# Reading a minibinder's interface with a DUF523 protein

The binder covers a surface of helices and loops on a DUF523 domain-containing protein from Bacillota. One part offers methionine, tyrosine and phenylalanine side chains alongside exposed backbone. Another mixes tryptophans and isoleucines with acidic residues.

Target sequence: MKNLLIVSHCILNNAAKVEQDEAELAEEYKIREELMQLILKKDVQLLQLPCPEFIMYGSQRWGHVKNQFQHPFYMEQCRKILEPVLLQLQEYAQHVEKFHVLGIVSVEGSPNCGYHLTCEGEWKGEIGTDEKRIQDIQKSLKMTENPGVYMEVLEKELQKRNMKIPIVTMKEAVQLLNN

Starting minibinder, 94 residues: GRRERTARLLLELARRLRRVPDDASAEEVAARIDEAIEALRREDPDSDVAVNVSGFATRSRRFHEDLDFSEAEYLRLVADYADTQALSRLLDIR

Folding the sequences together gives this model.
Amino acid sequence: MKNLLIVSHCILNNAAKVEQDEAELAEEYKIREELMQLILKKDVQLLQLPCPEFIMYGSQRWGHVKNQFQHPFYMEQCRKILEPVLLQLQEYAQHVEKFHVLGIVSVEGSPNCGYHLTCEGEWKGEIGTDEKRIQDIQKSLKMTENPGVYMEVLEKELQKRNMKIPIVTMKEAVQLLNN
Amino acid sequence: GRRERTARLLLELARRLRRVPDDASAEEVAARIDEAIEALRREDPDSDVAVNVSGFATRSRRFHEDLDFSEAEYLRLVADYADTQALSRLLDIR
């Protein structure tokens, strides 16, 4: 029996992380480090989710709100890059005597890889040069209890294939591996 | 200062890109994007803004060809990215 955990790319590769406040990042990185140590200690095998944000926007990016990614072009790219992962997951699901998929690890707050929390705003088309509209957008920015775009696409693709795999936070993954 | 001027230019360039006719050729679309990138290089040569817009346009073009989206849809995607770059410079959203 091999235990597997599916992880968002930036859990494996924090060099790909979008720029953000260092204090917030430091807290996230402490949890990430604990998780990575447990993964190694408990002989957990990893399958990564490719990062659509990095692939499309590159390393020099800032995309902070879910609304920026809610367009058909980006969502279709998310589907395409998930296809190799989904093929592998289907094979593991066919051989449950050999493979135990523990879950998929989210990055809470991410507009793509968050599951319980994402950053949203009222981004409805052209911003323009109207200062009032810019201020209204800023006031609309908030953390909401909704999945990110990539996690929504992933969930839909799993449902199409009748695969039920829990999506867990990094903290929940740590708790899972400590049991 | 320079950060604010760059953001205002990004908003204006996004506005111009969205007003390119829907039936514009791929060559015209590329030329209009190149014009925007050059304008950014002139305004803010020390920042990475022009490199970022260029990189996004190049990567997005590759996926656009795979997904059967129109040139107008591709151009709006680049314009949205420019608006996004402007907002990060005007707002504290990191």
């Amino acid at each position: 029996m091999k235990n597997l955990l599916i992880v968002s790319h930036c859990i494996l590769n924090n060099a790909a992380k979008v720029e953000q406040d260092e204090a917030e990042l430091a807290e996230e990185y402490k949890i990430r480090e604990e998780l990575m140590q447990l993964i190694l200690k408990k002989d957990v095998q990893l399958l990564q989710l490719p990062c659509p944000e990095f692939i499309m926007y590159g390393s020099q990016r800032w995309g902070h709100v879910k609304n920026q990614f809610q367009h058909p072009f980006y969502m279709e790219q998310c589907r395409k890059i998930l296809e190799p992962v989904l093929l592998q997951l289907q094979e593991y699901a066919q051989h449950v005597e050999k493979f135990h998929v523990l879950g998929i690890v989210s990055v809470e707050g991410s507009p793509n890889c968050g599951y319980h929390l994402t950053c949203e705003g009222e981004w409805k088309g052209e911003i323009g040069t109207d200062e009032k509209r810019i201020q209204d957008i800023q006031k609309s920015l908030k953390m909401t209890e909704n999945p990110g775009v990539y996690m929504e696409v992933l969930e839909k693709e799993l449902q199409k294939r009748n695969m039920k795999i829990p999506i867990v936070t990094m903290k929940e993954a740590v708790q899972l591996l400590n049991n | 200062g320079r950060r604010e001027r760059t953001a205002r230019l990004l908003l204006e360039l996004a506005r111009r890109l969205r007003r390119v006719p829907d039936d514009a050729s791929a060559e015209e679309v590329a030329a209009r994007i190149d014009e925007a990138i050059e304008a950014l290089r002139r305004e803010d040569p020390d920042s990475d803004v022009a490199v970022n817009v260029s990189g996004f346009a190049t990567r997005s073009r590759r996926f656009h060809e795979d997904l059967d989206f129109s040139e107008a849809e591709y151009l709006r995607l680049v314009a949205d990215y420019a608006d996004t770059q402007a907002l990060s410079r005007l707002l504290d959203i990191r």

All structures and binding effects here are computed rather than measured. Each design mutates the incumbent, the best binder so far, and is compared with it.

## Helices 1 and 4

Does R18N together with Y81D favour binding or disfavour it? Prediction: strongly disfavours it.

In the starting binder, Arg18 rests against target Glu126, and Tyr81 against target Tyr57. The variant cannot be placed reliably on the target. Removing a positive charge beside glutamate could hurt, as could trading an aromatic ring for a carboxylate, but the effects cannot be separated.

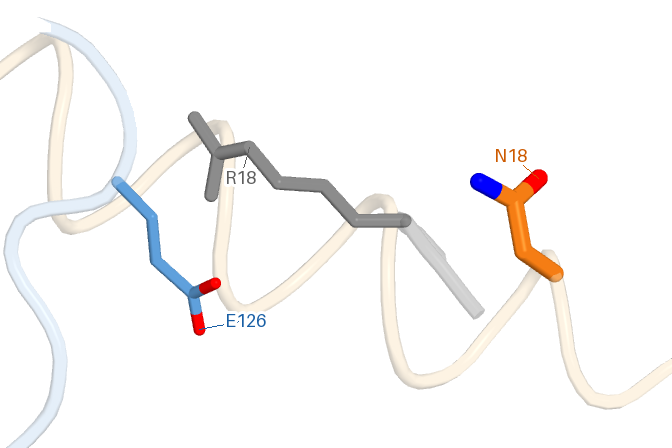
R18N near target Glu126, with the variant laid onto the earlier pose, the old side chain gray, the new one orange and the target residue blue. Here and below, any dashes link polar atoms that lie close in one sampled model; the text counts only contacts that most of the models share.

## Helix 3 and the following loop

Does the H64F variant show enhanced affinity over the incumbent? Prediction: yes, enhanced.

Binder His64 contacts target Phe73. Phenylalanine keeps that contact and also reaches target Met56, Tyr74 and Gln77, suggesting that a larger, nonpolar ring better fills this mostly hydrophobic patch. H64F is carried forward.

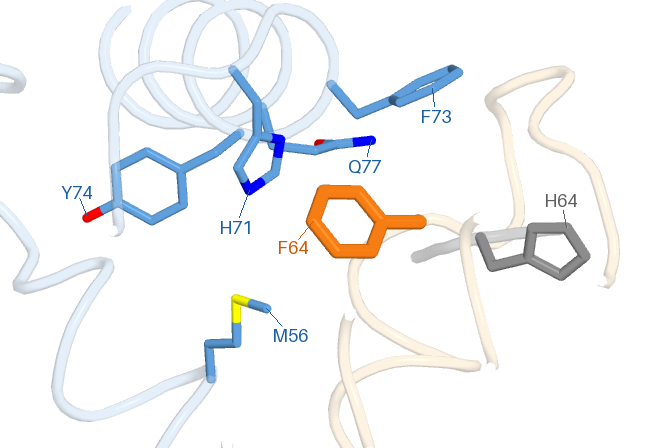
H64F with target Met56, His71, Phe73, Tyr74 and Gln77.

How would you describe the impact of D68P on binding? Prediction: positive, most likely.

Binder Asp68 only grazes target Phe73, whereas proline sits against it. Proline offers a nonpolar ring and restricts the backbone, so it may both cover the aromatic side chain and steady the loop. D68P joins the incumbent.

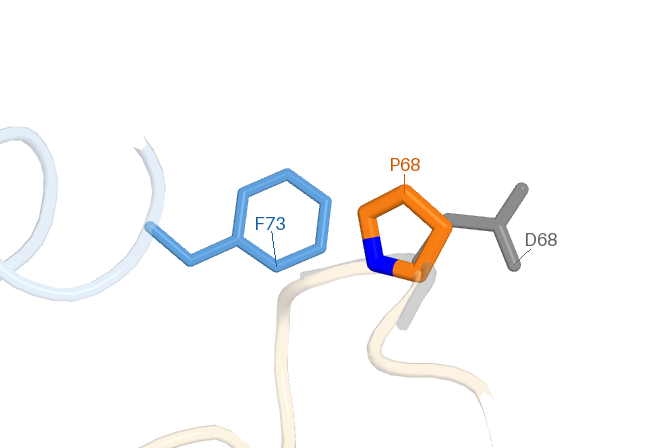
D68P beside target Phe73.

Is the R59F variant likely to gain or lose affinity? Prediction: likely to lose a great deal.

Binder Arg59 lies along target Met56, Tyr57 and Gly58, hydrogen bonding to the backbone of Met56 and Tyr57. A phenylalanine side chain cannot donate those bonds, which may be why no dependable binding pose emerges.

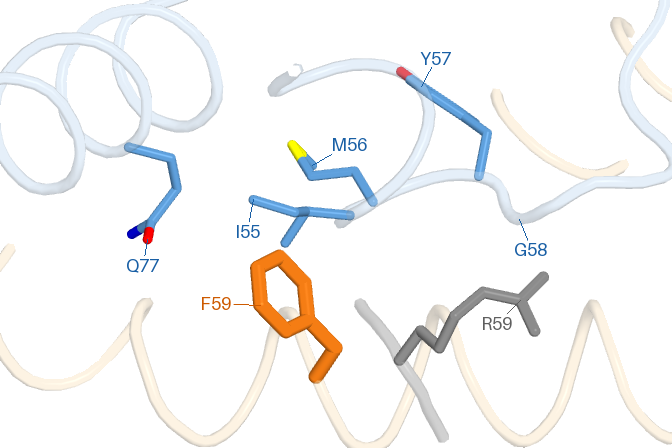
R59F with target Ile55, Met56, Tyr57, Gly58 and Gln77.

Does P68I favour binding or disfavour it? Prediction: disfavours it, by a wide margin.

Binder Pro68 touches target Phe73, but with isoleucine the binder's placement becomes uncertain. Both residues are nonpolar, so proline's value probably lies in its shape or its restraint of the loop.

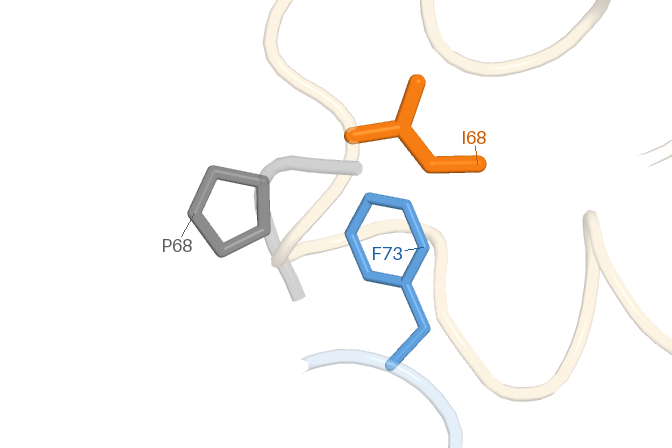
P68I beside target Phe73.

Does F69L enhance affinity over the incumbent? Prediction: yes, it does.

Both phenylalanine and leucine at binder position 69 contact target Phe73, and the variant loses a salt bridge between binder Arg19 and target Glu126. Leucine may fit more comfortably, but the contacts do not explain the gain. F69L is kept.

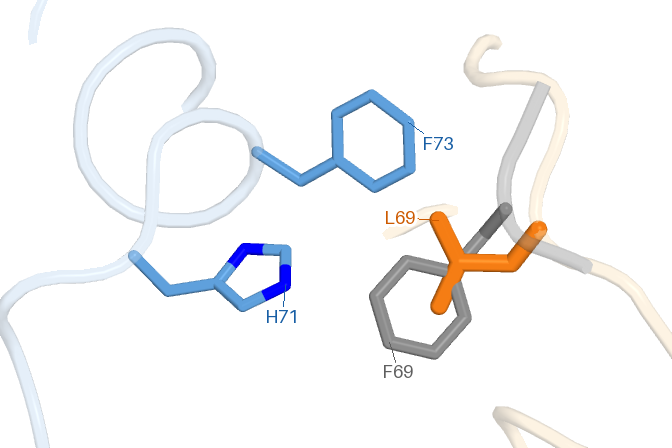
F69L with target His71 and Phe73.

## Along helices 3 and 4

What impact do L77F and T84G together have on binding? Prediction: positive, most likely.

Binder Leu77 hardly reaches target Met56, while phenylalanine settles against both Met56 and target His71. Glycine gives up most of the contact between binder Thr84 and target Trp123. The added ring may outweigh that loss, though neither mutation is tested alone. Both enter the incumbent.

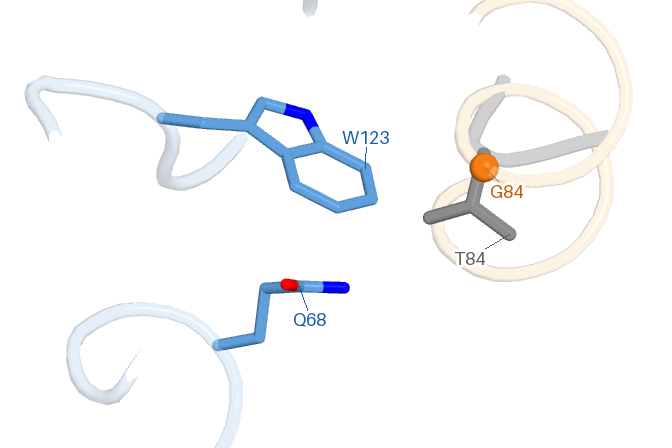
T84G with target Gln68 and Trp123.

Would V51A gain or lose affinity for the target? Prediction: likely neither; affinity probably holds.

Neither valine nor alanine at binder position 51 makes lasting contact with the target, so trimming this side chain appears to cost little. The incumbent keeps valine.

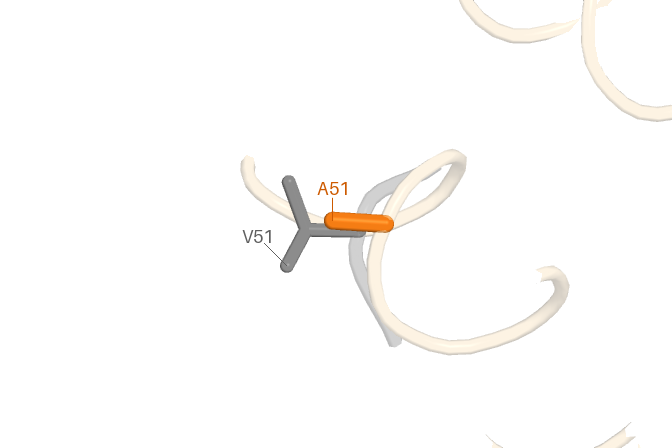
V51A, with no target residue close enough to be drawn.

Is binding favoured or disfavoured by D83G? Prediction: disfavoured.

Binder Asp83 leans on target Trp123 and Ile127, whereas glycine makes no steady contact. The pose shifts, and binder Leu11 leaves target Ile127 and Thr129 for Ile134. The aspartate may help seat the binder, and a glycine next to Gly84 could also loosen helix 4.

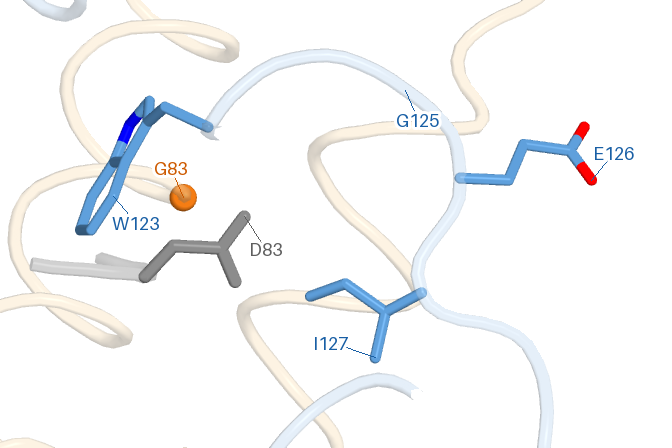
D83G with target Trp123, Gly125, Glu126 and Ile127.

## Facing target Met56

Does R59F enhance affinity when made in the updated incumbent? Prediction: no, affinity is greatly diminished.

Binder Arg59 still hydrogen bonds to the backbone of target Met56 and Tyr57, and the phenylalanine variant again finds no convincing pose. The mutations adopted in between apparently cannot compensate for losing arginine.

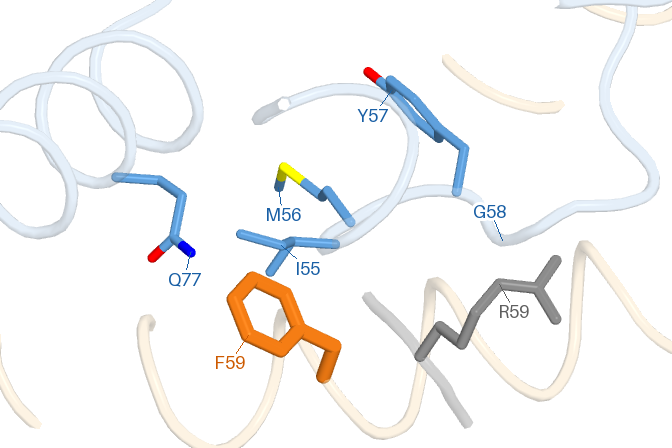
R59F in the updated incumbent, with target Ile55, Met56, Tyr57, Gly58 and Gln77.

How would you describe the effect of F63R on binding? Prediction: strongly negative, most likely.

Binder Phe63 nestles among target Pro52, Ile55, Met56, Tyr74, Gln77 and Ile81, with a backbone hydrogen bond to Gln77. Arginine retains only the Met56 contact. Its charged tip is probably a poor match for this largely nonpolar pocket.

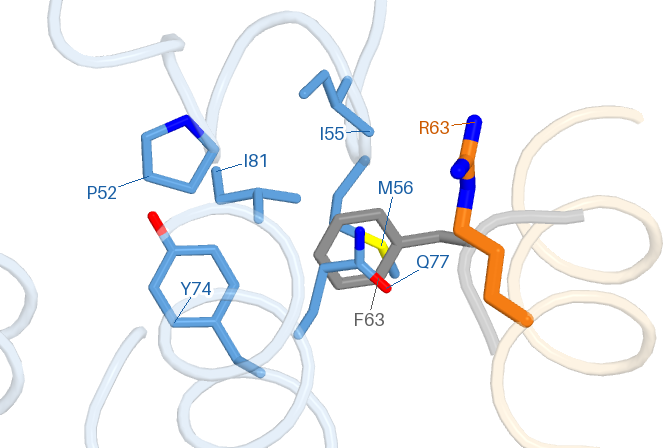
F63R with target Pro52, Ile55, Met56, Tyr74, Gln77 and Ile81.

Is R59N likely to gain or lose affinity? Prediction: likely to lose it, and heavily.

Asparagine at binder position 59 merely brushes target Ile55 through Gly58, and arginine's bonds to the backbone disappear. Asparagine can donate hydrogen bonds but is much shorter. Taken with R59F, this suggests that the position needs both reach and donor groups.

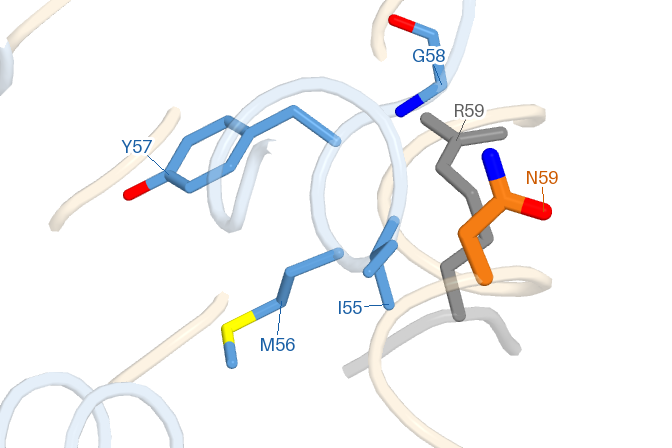
R59N with target Ile55, Met56, Tyr57 and Gly58.

## Around target Gln60 and Phe73

Does Q85L favour binding or disfavour it? Prediction: neither, it seems.

Binder Gln85 hydrogen bonds to the backbone of target Gln60 and touches target Trp62. Leucine sustains neither interaction, so they may contribute little overall, perhaps because water can satisfy the same polar groups. The incumbent keeps glutamine.

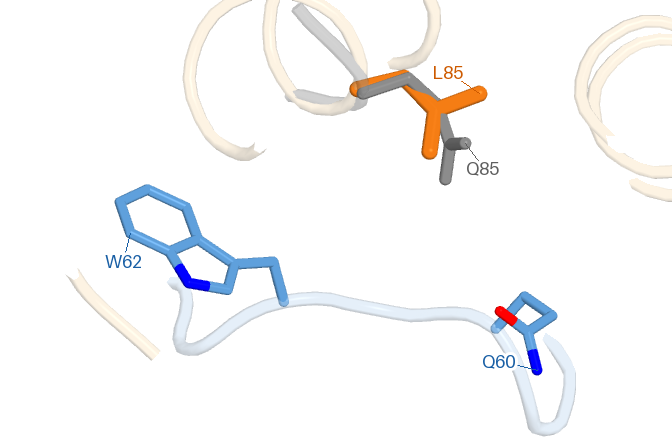
Q85L with target Gln60 and Trp62.

Does the N52P variant show enhanced affinity over the incumbent? Prediction: no, sharply diminished.

Proline, like binder Asn52, contacts target Gln60. Farther along helix 3, however, Arg59 loses target Gly58 and Phe63 loses target Tyr74. Proline lacks a backbone amide hydrogen and may distort the helix, though losing asparagine's side chain could also matter.

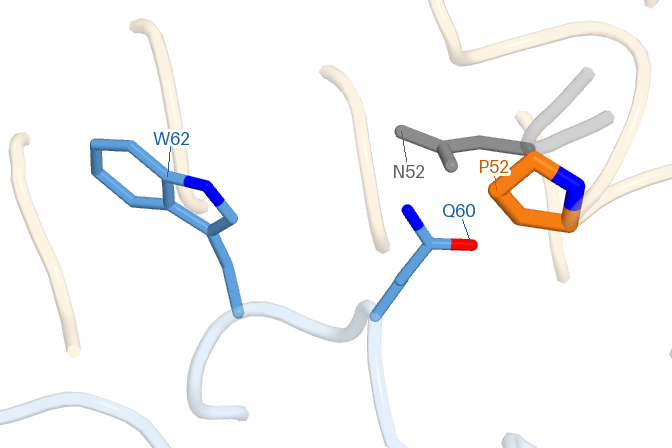
N52P with target Gln60 and Trp62.

What is the impact of L69V combined with E73N? Prediction: very negative, most likely.

On the binder, Val69 keeps leucine's contact with target Phe73, and Asn73 meets that ring more fully than Glu73 does. Yet binder Phe63 loses target Tyr74 and Ile81. The pair may unsettle the neighbouring packing, but neither mutation can be singled out.

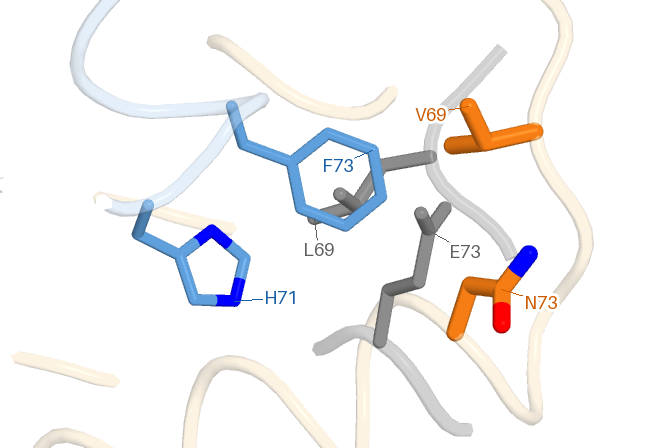
L69V and E73N with target His71 and Phe73.

Should we expect N52S to gain or lose affinity? Prediction: a large loss is likely.

Binder Asn52 lies against target Gln60, while serine hydrogen bonds to it. Elsewhere, binder Leu11 loses target Thr129. These changes hardly explain so large a drop. With proline also faring poorly, asparagine's particular size and polarity may matter.

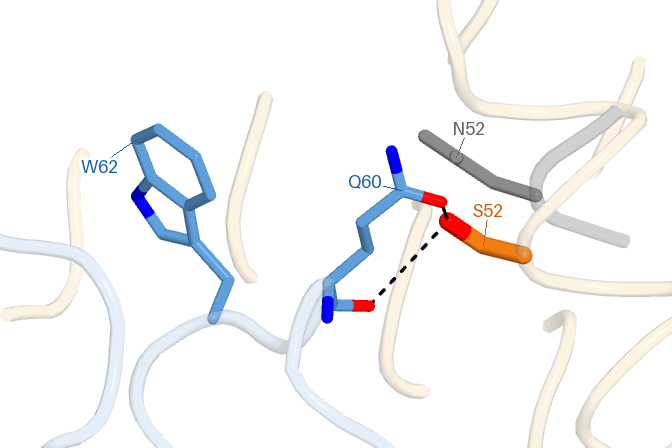
N52S with target Gln60 and Trp62.

## What this surface wants

The best design carries H64F, D68P, F69L, L77F and T84G. It is predicted to bind far better than the start, with a confidently modelled interface.

Final sequence: GRRERTARLLLELARRLRRVPDDASAEEVAARIDEAIEALRREDPDSDVAVNVSGFATRSRRFFEDLPLSEAEYLRFVADYADGQALSRLLDIR

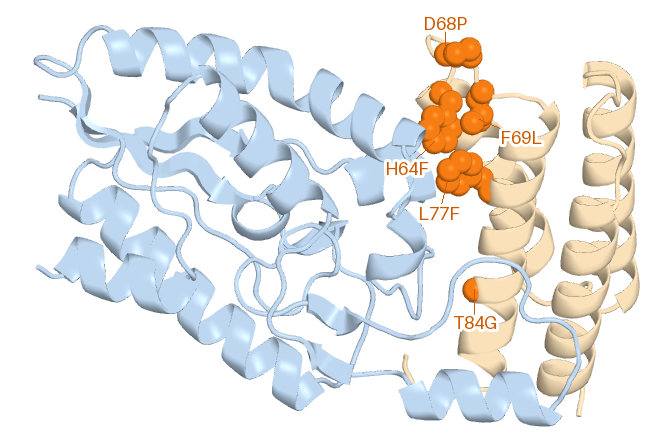
The final complex, with the target pale blue, the binder pale orange and side chains that differ from the start as orange spheres.

The predictions favour phenylalanines at binder positions 63 and 64, filling the nonpolar patch around target Met56 and Tyr74, and a long hydrogen bond donor, Arg59, reaching the target backbone. Beside target Phe73, they prefer proline at binder position 68 and leucine at 69. They also favour keeping binder Asn52 against target Gln60, and binder Asp83 against target Trp123 and Ile127. Binder Phe77 and Gly84 are supported only as a pair, as is retaining Arg18 and Tyr81. Positions 51 and 85 tolerate the substitutions tried.

For the binder, the predictions argue against an aromatic or short side chain at 59, a positive charge at 63, isoleucine at 68, proline or serine at 52, glycine at 83, and L69V combined with E73N.